# A nanobody against a fish Ig-like domain

The target was an Ig-like domain-containing protein from Acanthochromis polyacanthus.

Target sequence: AQVSDVHAQTMIGVEKITADLGENVSLPCKAPNNNKTITAVEWSRPDQDPDYVLFYQDGYIHPHNQHPSYQHRVDLQDKELRDGNFSLILKNVTKEDTGRYKCYVYETGKTIELISIIDLEVHGEFVLRVQFVCHSAM

Starting nanobody: DVQLQASGGGSVQAGGSLRLSCVASQNLSDYAILGWYRQVPGSQRERVALIRRGLTGYAGSVEGRFTISRDNAKNSIYLQMNNLKPEDSAVYYCRATKGRSYWGQGTQVTVSS

In silico complex, binder last:
Amino acid sequence: AQVSDVHAQTMIGVEKITADLGENVSLPCKAPNNNKTITAVEWSRPDQDPDYVLFYQDGYIHPHNQHPSYQHRVDLQDKELRDGNFSLILKNVTKEDTGRYKCYVYETGKTIELISIIDLEVHGEFVLRVQFVCHSAM
Amino acid sequence: DVQLQASGGGSVQAGGSLRLSCVASQNLSDYAILGWYRQVPGSQRERVALIRRGLTGYAGSVEGRFTISRDNAKNSIYLQMNNLKPEDSAVYYCRATKGRSYWGQGTQVTVSS
């Protein structure tokens, strides 16, 4: 089944980000400063099942229901949730990471607010690395 | 494998209320993400309400009018819909995510002006 939270997203621009295979990338998400108490942050990818990339609450990234491909590869820029900077750090990107990512913030009992939509494109160019002690390659 | 059975839809005049129910075939853990979604023909399914790790959250279009809840003893998820508007007319689907998503079959809500 296809899931969409945003058929009327003309008020939130889609930002296009490109990255090369194997890079770490930051997907921006910055909330307006407006006295809301933010209790959790969600990054999601609606074309996947489960569609959750990161769920951050109570100082932790919670792995339950995270799509397995993101396990140990994602982080939140501001883990203190103080600066409104909920950008996703996605490490060691692969071509399968190409897709549309959505950032939501939670104020419990109230709105789950969509803040950012990112179209990530990972280029397939493999960057050869000179290795003096070969211990990668798997 | 989790099976979900949604019910409680129907026709109501604007300003009215309905309560949707969704019964799971097995106990839903506290780790499960529970939600209600809706779909109008020709559009994508949209998220209406969610319970996750003790948090509840709503789409802006329904906040203050709809309430999601769960009853663990009955393996059930509910959506109380108050002050209904014609734009709330849709097929409503419950969802439980535990490792992967499981969806109910849907229940039609029709709100006449």

The nanobody sat against the target's strands and adjoining loops. CDR2 lay across target F55 and Y106 and made backbone hydrogen bonds along target T108 to I112. CDR1 and CDR3 met a short target helix at H64 and N65, and CDR3 also reached the acidic target residues D49 and D51. Framework R47 formed a salt bridge with target E42.

All structures and binding effects here were computed, not measured. Numbering is sequential along each chain, not by an antibody scheme. Edits are always to the binder, and the parent is the best design so far.

## CDR2 and its neighbouring loops

The thing to know about R53W/G99S is that it weakened the predicted interaction. In CDR2, R53 had packed against target F55 and H62 and hydrogen-bonded to Q57, whereas tryptophan only grazed H64. In CDR3, serine lost the glycine's backbone bond to target N65. Either loss could have mattered.

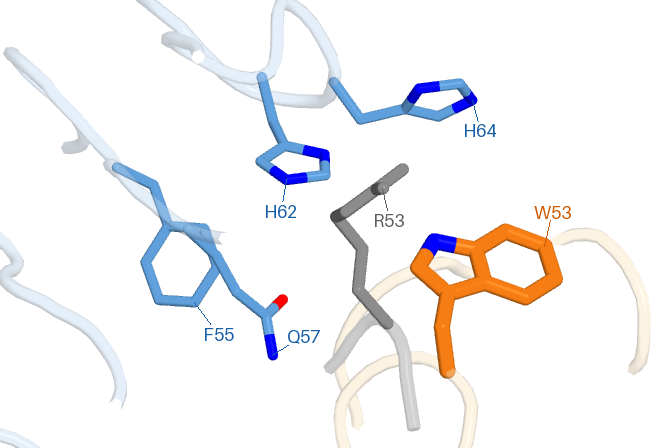
R53W near target F55, Q57, H62 and H64, with the old side chain gray, the new one orange and the target blue. Only one of the repeated predictions is pictured each time, with dashes for its possible hydrogen bonds; a bond that most other predictions lack is treated as absent in the text.

The T56H/Y58R variant, built from the same parent, was predicted to be a far weaker binder. Histidine lost T56's hydrogen bonds to target T108 and G109. Arginine kept the backbone pairing with target K110 and I112 but traded tyrosine's packing on G109 for a hydrogen bond. The pose shifted, suggesting that this stretch of CDR2 helped position the nanobody.

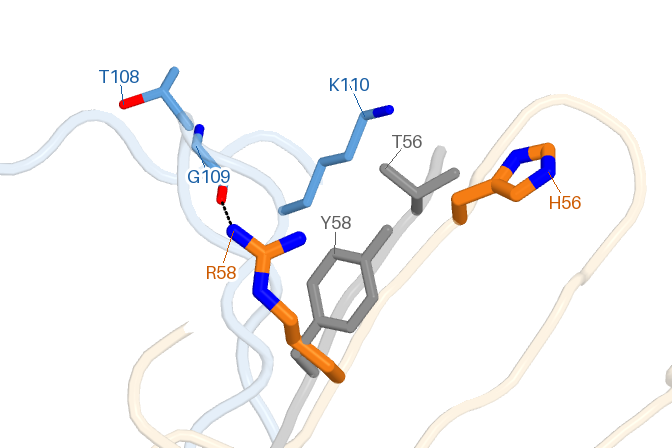
T56H/Y58R beside target T108, G109 and K110.

With R52I/G99K tried next, binding dropped in the model. Isoleucine kept R52's packing on target Y52 and F55 and added Y106, but K99 lost the backbone bond to N65. As in the preceding steps, binder Y31 let go of the target helix, so the cost may have arisen away from the edits.

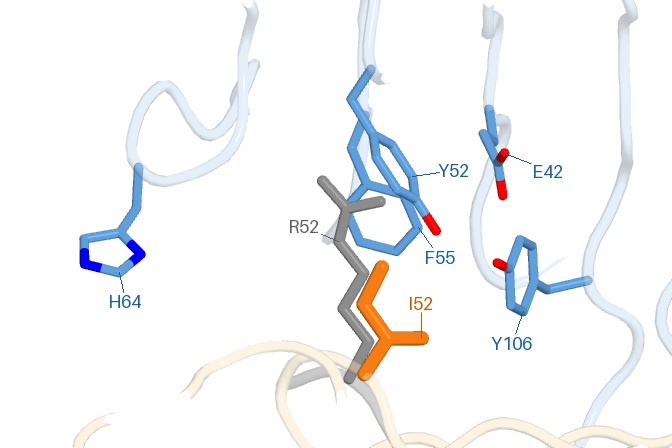
R52I among target E42, Y52, F55, H64 and Y106.

Under R53V alone, predicted affinity moved downward. Valine barely reached target Q57 and lost the arginine's packing and hydrogen bonds, while binder Y31 again left the helix. A short, nonpolar side chain seemed a poor match for the polar target residues Q57 and H62.

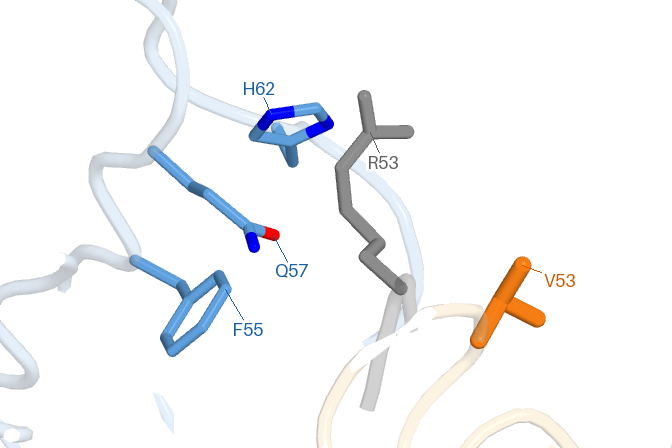
R53V near target F55, Q57 and H62.

With G57L/Y58S, the modelled association deteriorated sharply. Leucine packed on target Y106, K110 and I112, where glycine had made little contact. Serine kept the backbone pairing but lost the ring's contact with target G109. The pose shifted, perhaps from crowding at 57, the missing ring, or both.

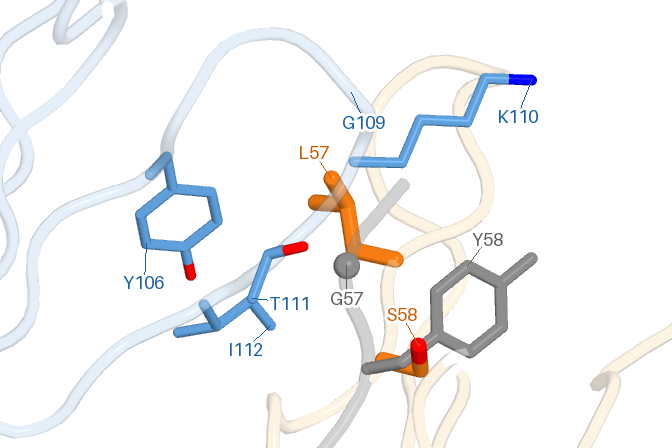
G57L/Y58S against target Y106 and G109 to I112.

Following R53E/S101Y, predicted binding was about unchanged, and the parent stayed. Glutamate replaced the arginine's contacts with a hydrogen bond to target H62. In CDR3, tyrosine traded serine's side-chain bond to target D49 for packing on D49 and P50, and binder R100 gained a salt bridge to D49. Position 53 may simply have needed a polar group, though gains in CDR3 could have masked a loss.

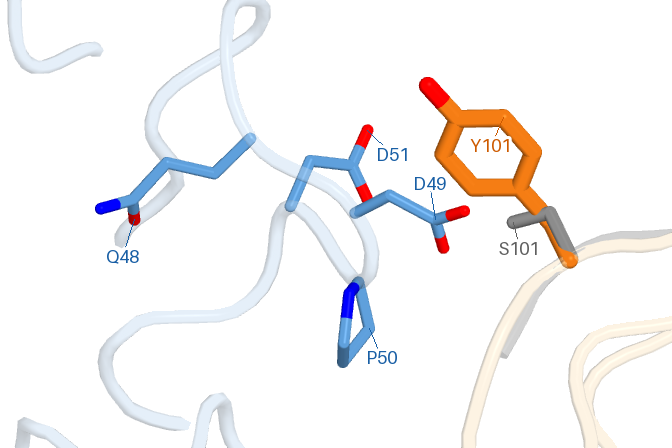
S101Y beside target Q48, D49, P50 and D51.

## The helix and the aromatic patch

The main point about Y31F/R100T is that it greatly weakened the predicted interaction. Y31, in CDR1, had packed on target H64 and made a backbone bond to N65, but phenylalanine held no stable contact. Threonine gained a hydrogen bond to target D49, which R100 had only brushed, yet this evidently did not compensate.

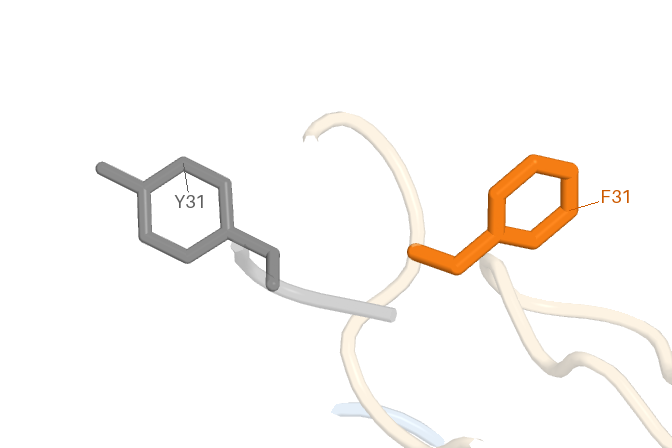
Y31F, with the old binder laid onto the new pose and no target residue close enough to draw.

The G57A/K98Y variant was the stronger binder in the prediction and became the parent. Alanine's methyl group packed on target Y106 and I112 without the pose shift seen in the leucine variant. In CDR3, tyrosine packed on target H64, where lysine had only skimmed N65, and binder Y31 moved over to target H62. Both edits added packing, so neither could take sole credit.

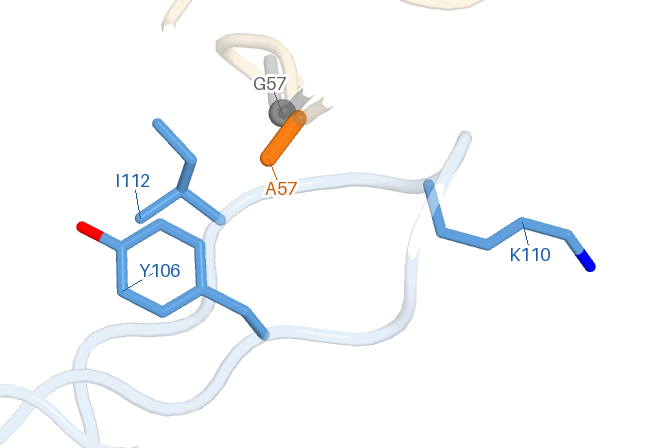
G57A near target Y106, K110 and I112.

When I33W/S101R was tried on this new parent, modelled binding dropped. In CDR1, tryptophan touched the same target residues as isoleucine: Y52, F55 and N65. Arginine reached further along the acidic loop, forming a salt bridge with target D51. However, the pose shifted and binder R52 lost contacts with target Q57 and H62, possibly because the larger side chains displaced it.

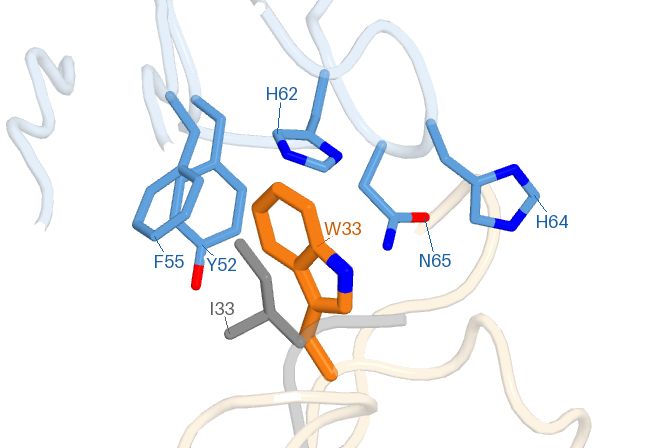
I33W among target Y52, F55, H62, H64 and N65.

Under R100G, predicted affinity moved upward, and the edit was carried forward. The CDR3 arginine had no steady contact in this parent, and glycine only grazed target H64, although binder S101 gained packing on target D49. Direct contacts explained little; glycine may have let the loop settle more comfortably.

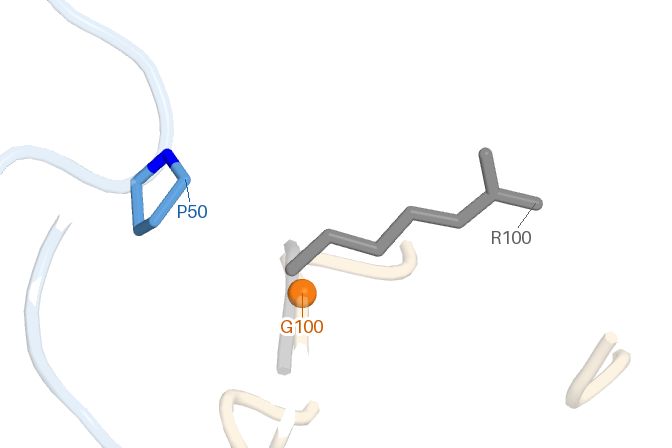
R100G near target P50.

With R52K, the computed association seemed to hold, and the parent was retained. Lysine preserved the packing on target F55 and the hydrogen bonds to Q57 and H62, but lost the bond to N65 and some other packing. Another long, basic donor could apparently do most of the job.

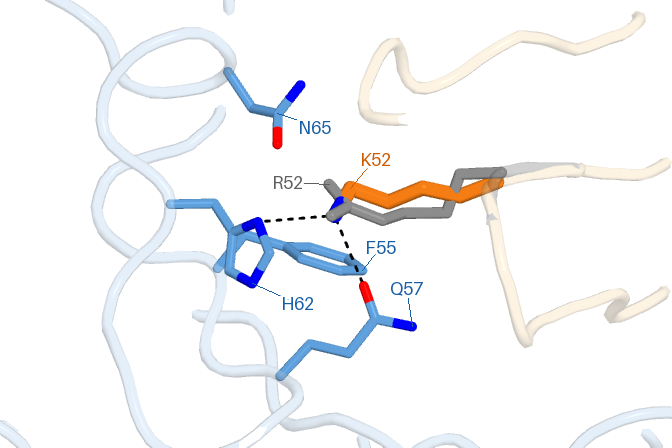
R52K among target F55, Q57, H62 and N65.

Following Y98A, the complex showed impaired binding in the model. Alanine could not replace the ring's packing on target H64, and binder R52 lost its bond to N65. This single edit supported the idea that the tyrosine contributed in its own right.

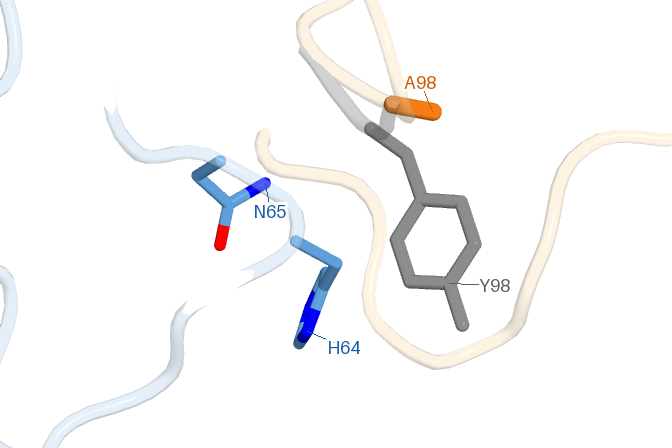
Y98A beside target H64 and N65.

What stood out about I33T was how greatly it weakened the predicted interaction. Threonine hydrogen-bonded to target N65 but gave up isoleucine's packing there and on Y52 and F55. Binder Y31 also lost its contacts. A small polar group was probably a poor cover for those aromatic rings.

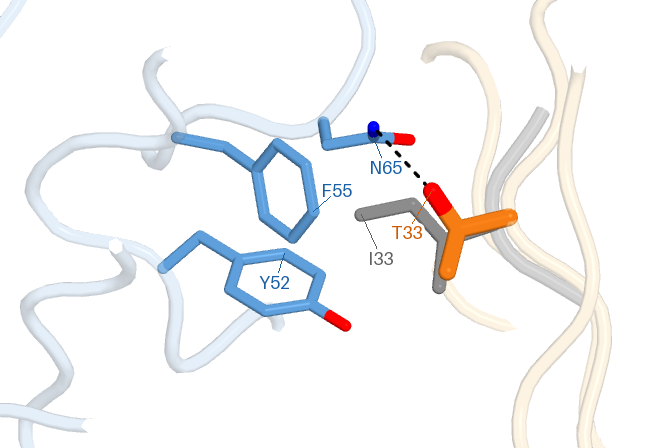
I33T facing target Y52, F55 and N65.

The I33L/G54Y variant was also predicted to bind far more weakly than the parent. Leucine kept target Y52 and F55 but lost N65, and binder Y31 came off target H62. In CDR2, tyrosine added packing on target Q57 and D58 and hydrogen bonds to D58 and T108, where glycine had scarcely touched. Isoleucine's shape may have mattered, though the bulky tyrosine could also have been responsible.

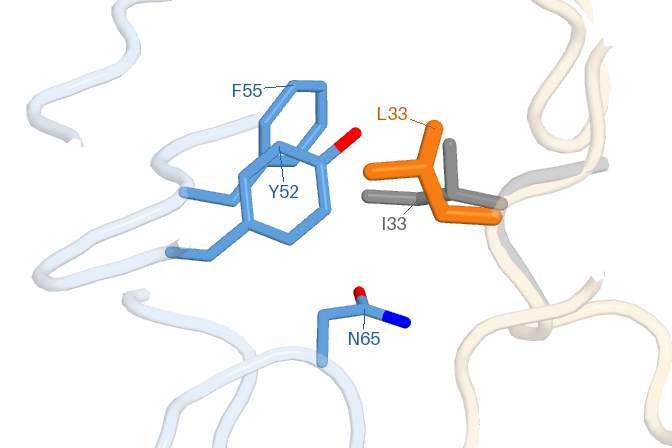
I33L facing target Y52, F55 and N65.

## CDR3 and the edge of CDR2

On trying T97Q, binding dropped in the model. Glutamine kept the packing on target Y52 and the backbone bond to N65, added a bond to N65's backbone, and exchanged packing on N65 for P50. Meanwhile, binder R47 lost a salt bridge to target D51, and binder S101 its packing on D49. The longer side chain may have disturbed contacts along the acidic loop.

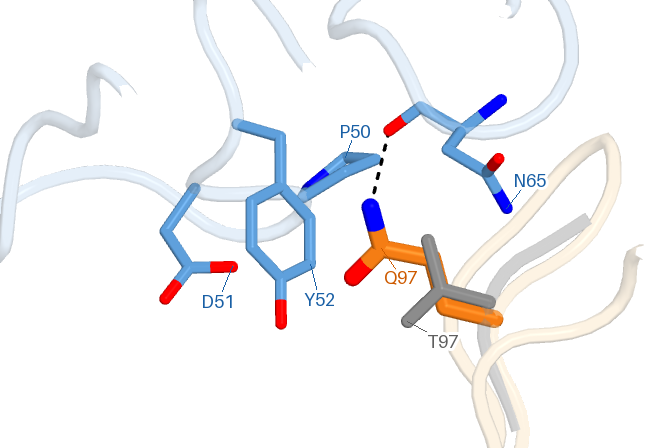
T97Q among target P50, D51, Y52 and N65.

Under G54T/G99K, predicted affinity moved upward, giving a new parent. T54 made a backbone hydrogen bond to target T108, which glycine had only brushed. K99 kept the backbone bond that G99 now made to target H64 and added packing on it. G99K had earlier appeared in a weaker variant, so its effect may have depended on the accompanying edit or the remodelled CDR3.

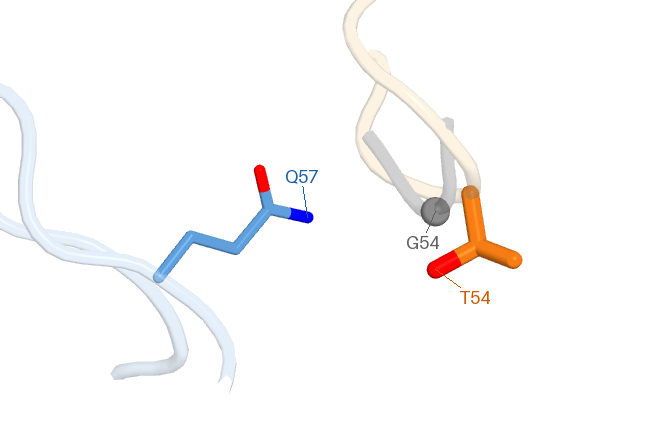
G54T near target Q57.

With Y31F/Y58L, the modelled association deteriorated, and the parent stayed. This time phenylalanine kept tyrosine's contacts with target H62 and N65. Leucine lost the packing on target G109 and the backbone bond to K110, and binder T56 lost its side-chain bond to G109. That pointed toward position 58, although the edits were not separated.

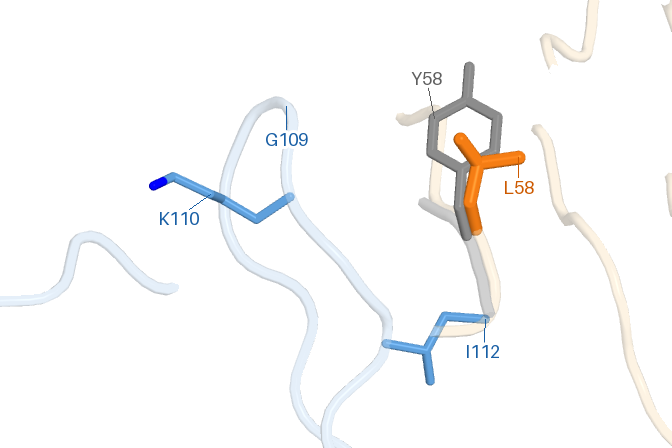
Y58L beside target G109, K110 and I112.

## What this target wants

The best design carried G54T, G57A, K98Y, G99K and R100G. It was predicted to bind far better than the start, with a confidently modelled interface.

Final nanobody: DVQLQASGGGSVQAGGSLRLSCVASQNLSDYAILGWYRQVPGSQRERVALIRRTLTAYAGSVEGRFTISRDNAKNSIYLQMNNLKPEDSAVYYCRATYKGSYWGQGTQVTVSS

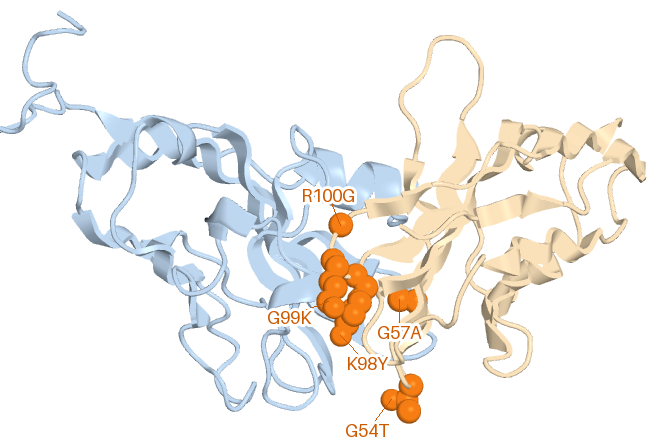
The final complex, with the target pale blue, the binder pale orange and side chains that differ from the start as orange spheres.

The predictions favored a CDR2 fitted closely along target T108 to I112, with binder T56 supplying hydrogen bonds, a small A57 against target Y106 and I112, and the ring of binder Y58 over target G109. T54 extended this bonding, though it was only tested alongside K99. Binder position 52 suited arginine or lysine, and 53 seemed to prefer a polar side chain.

At the target's Y52 and F55 and the nearby helix, the predictions favored isoleucine at binder 33, tyrosines at 31 and 98, and a compact threonine at 97, with flexible glycine at 100. Binder R47 and R95, never edited, paired with the target's acidic E42, D49 and D51.

The changes to avoid were replacing binder I33 or Y58, stripping the ring from 98, lengthening 97 and putting a hydrophobic residue at 53. New contacts seldom paid off in the model when the pose shifted or existing contacts with the helix were lost.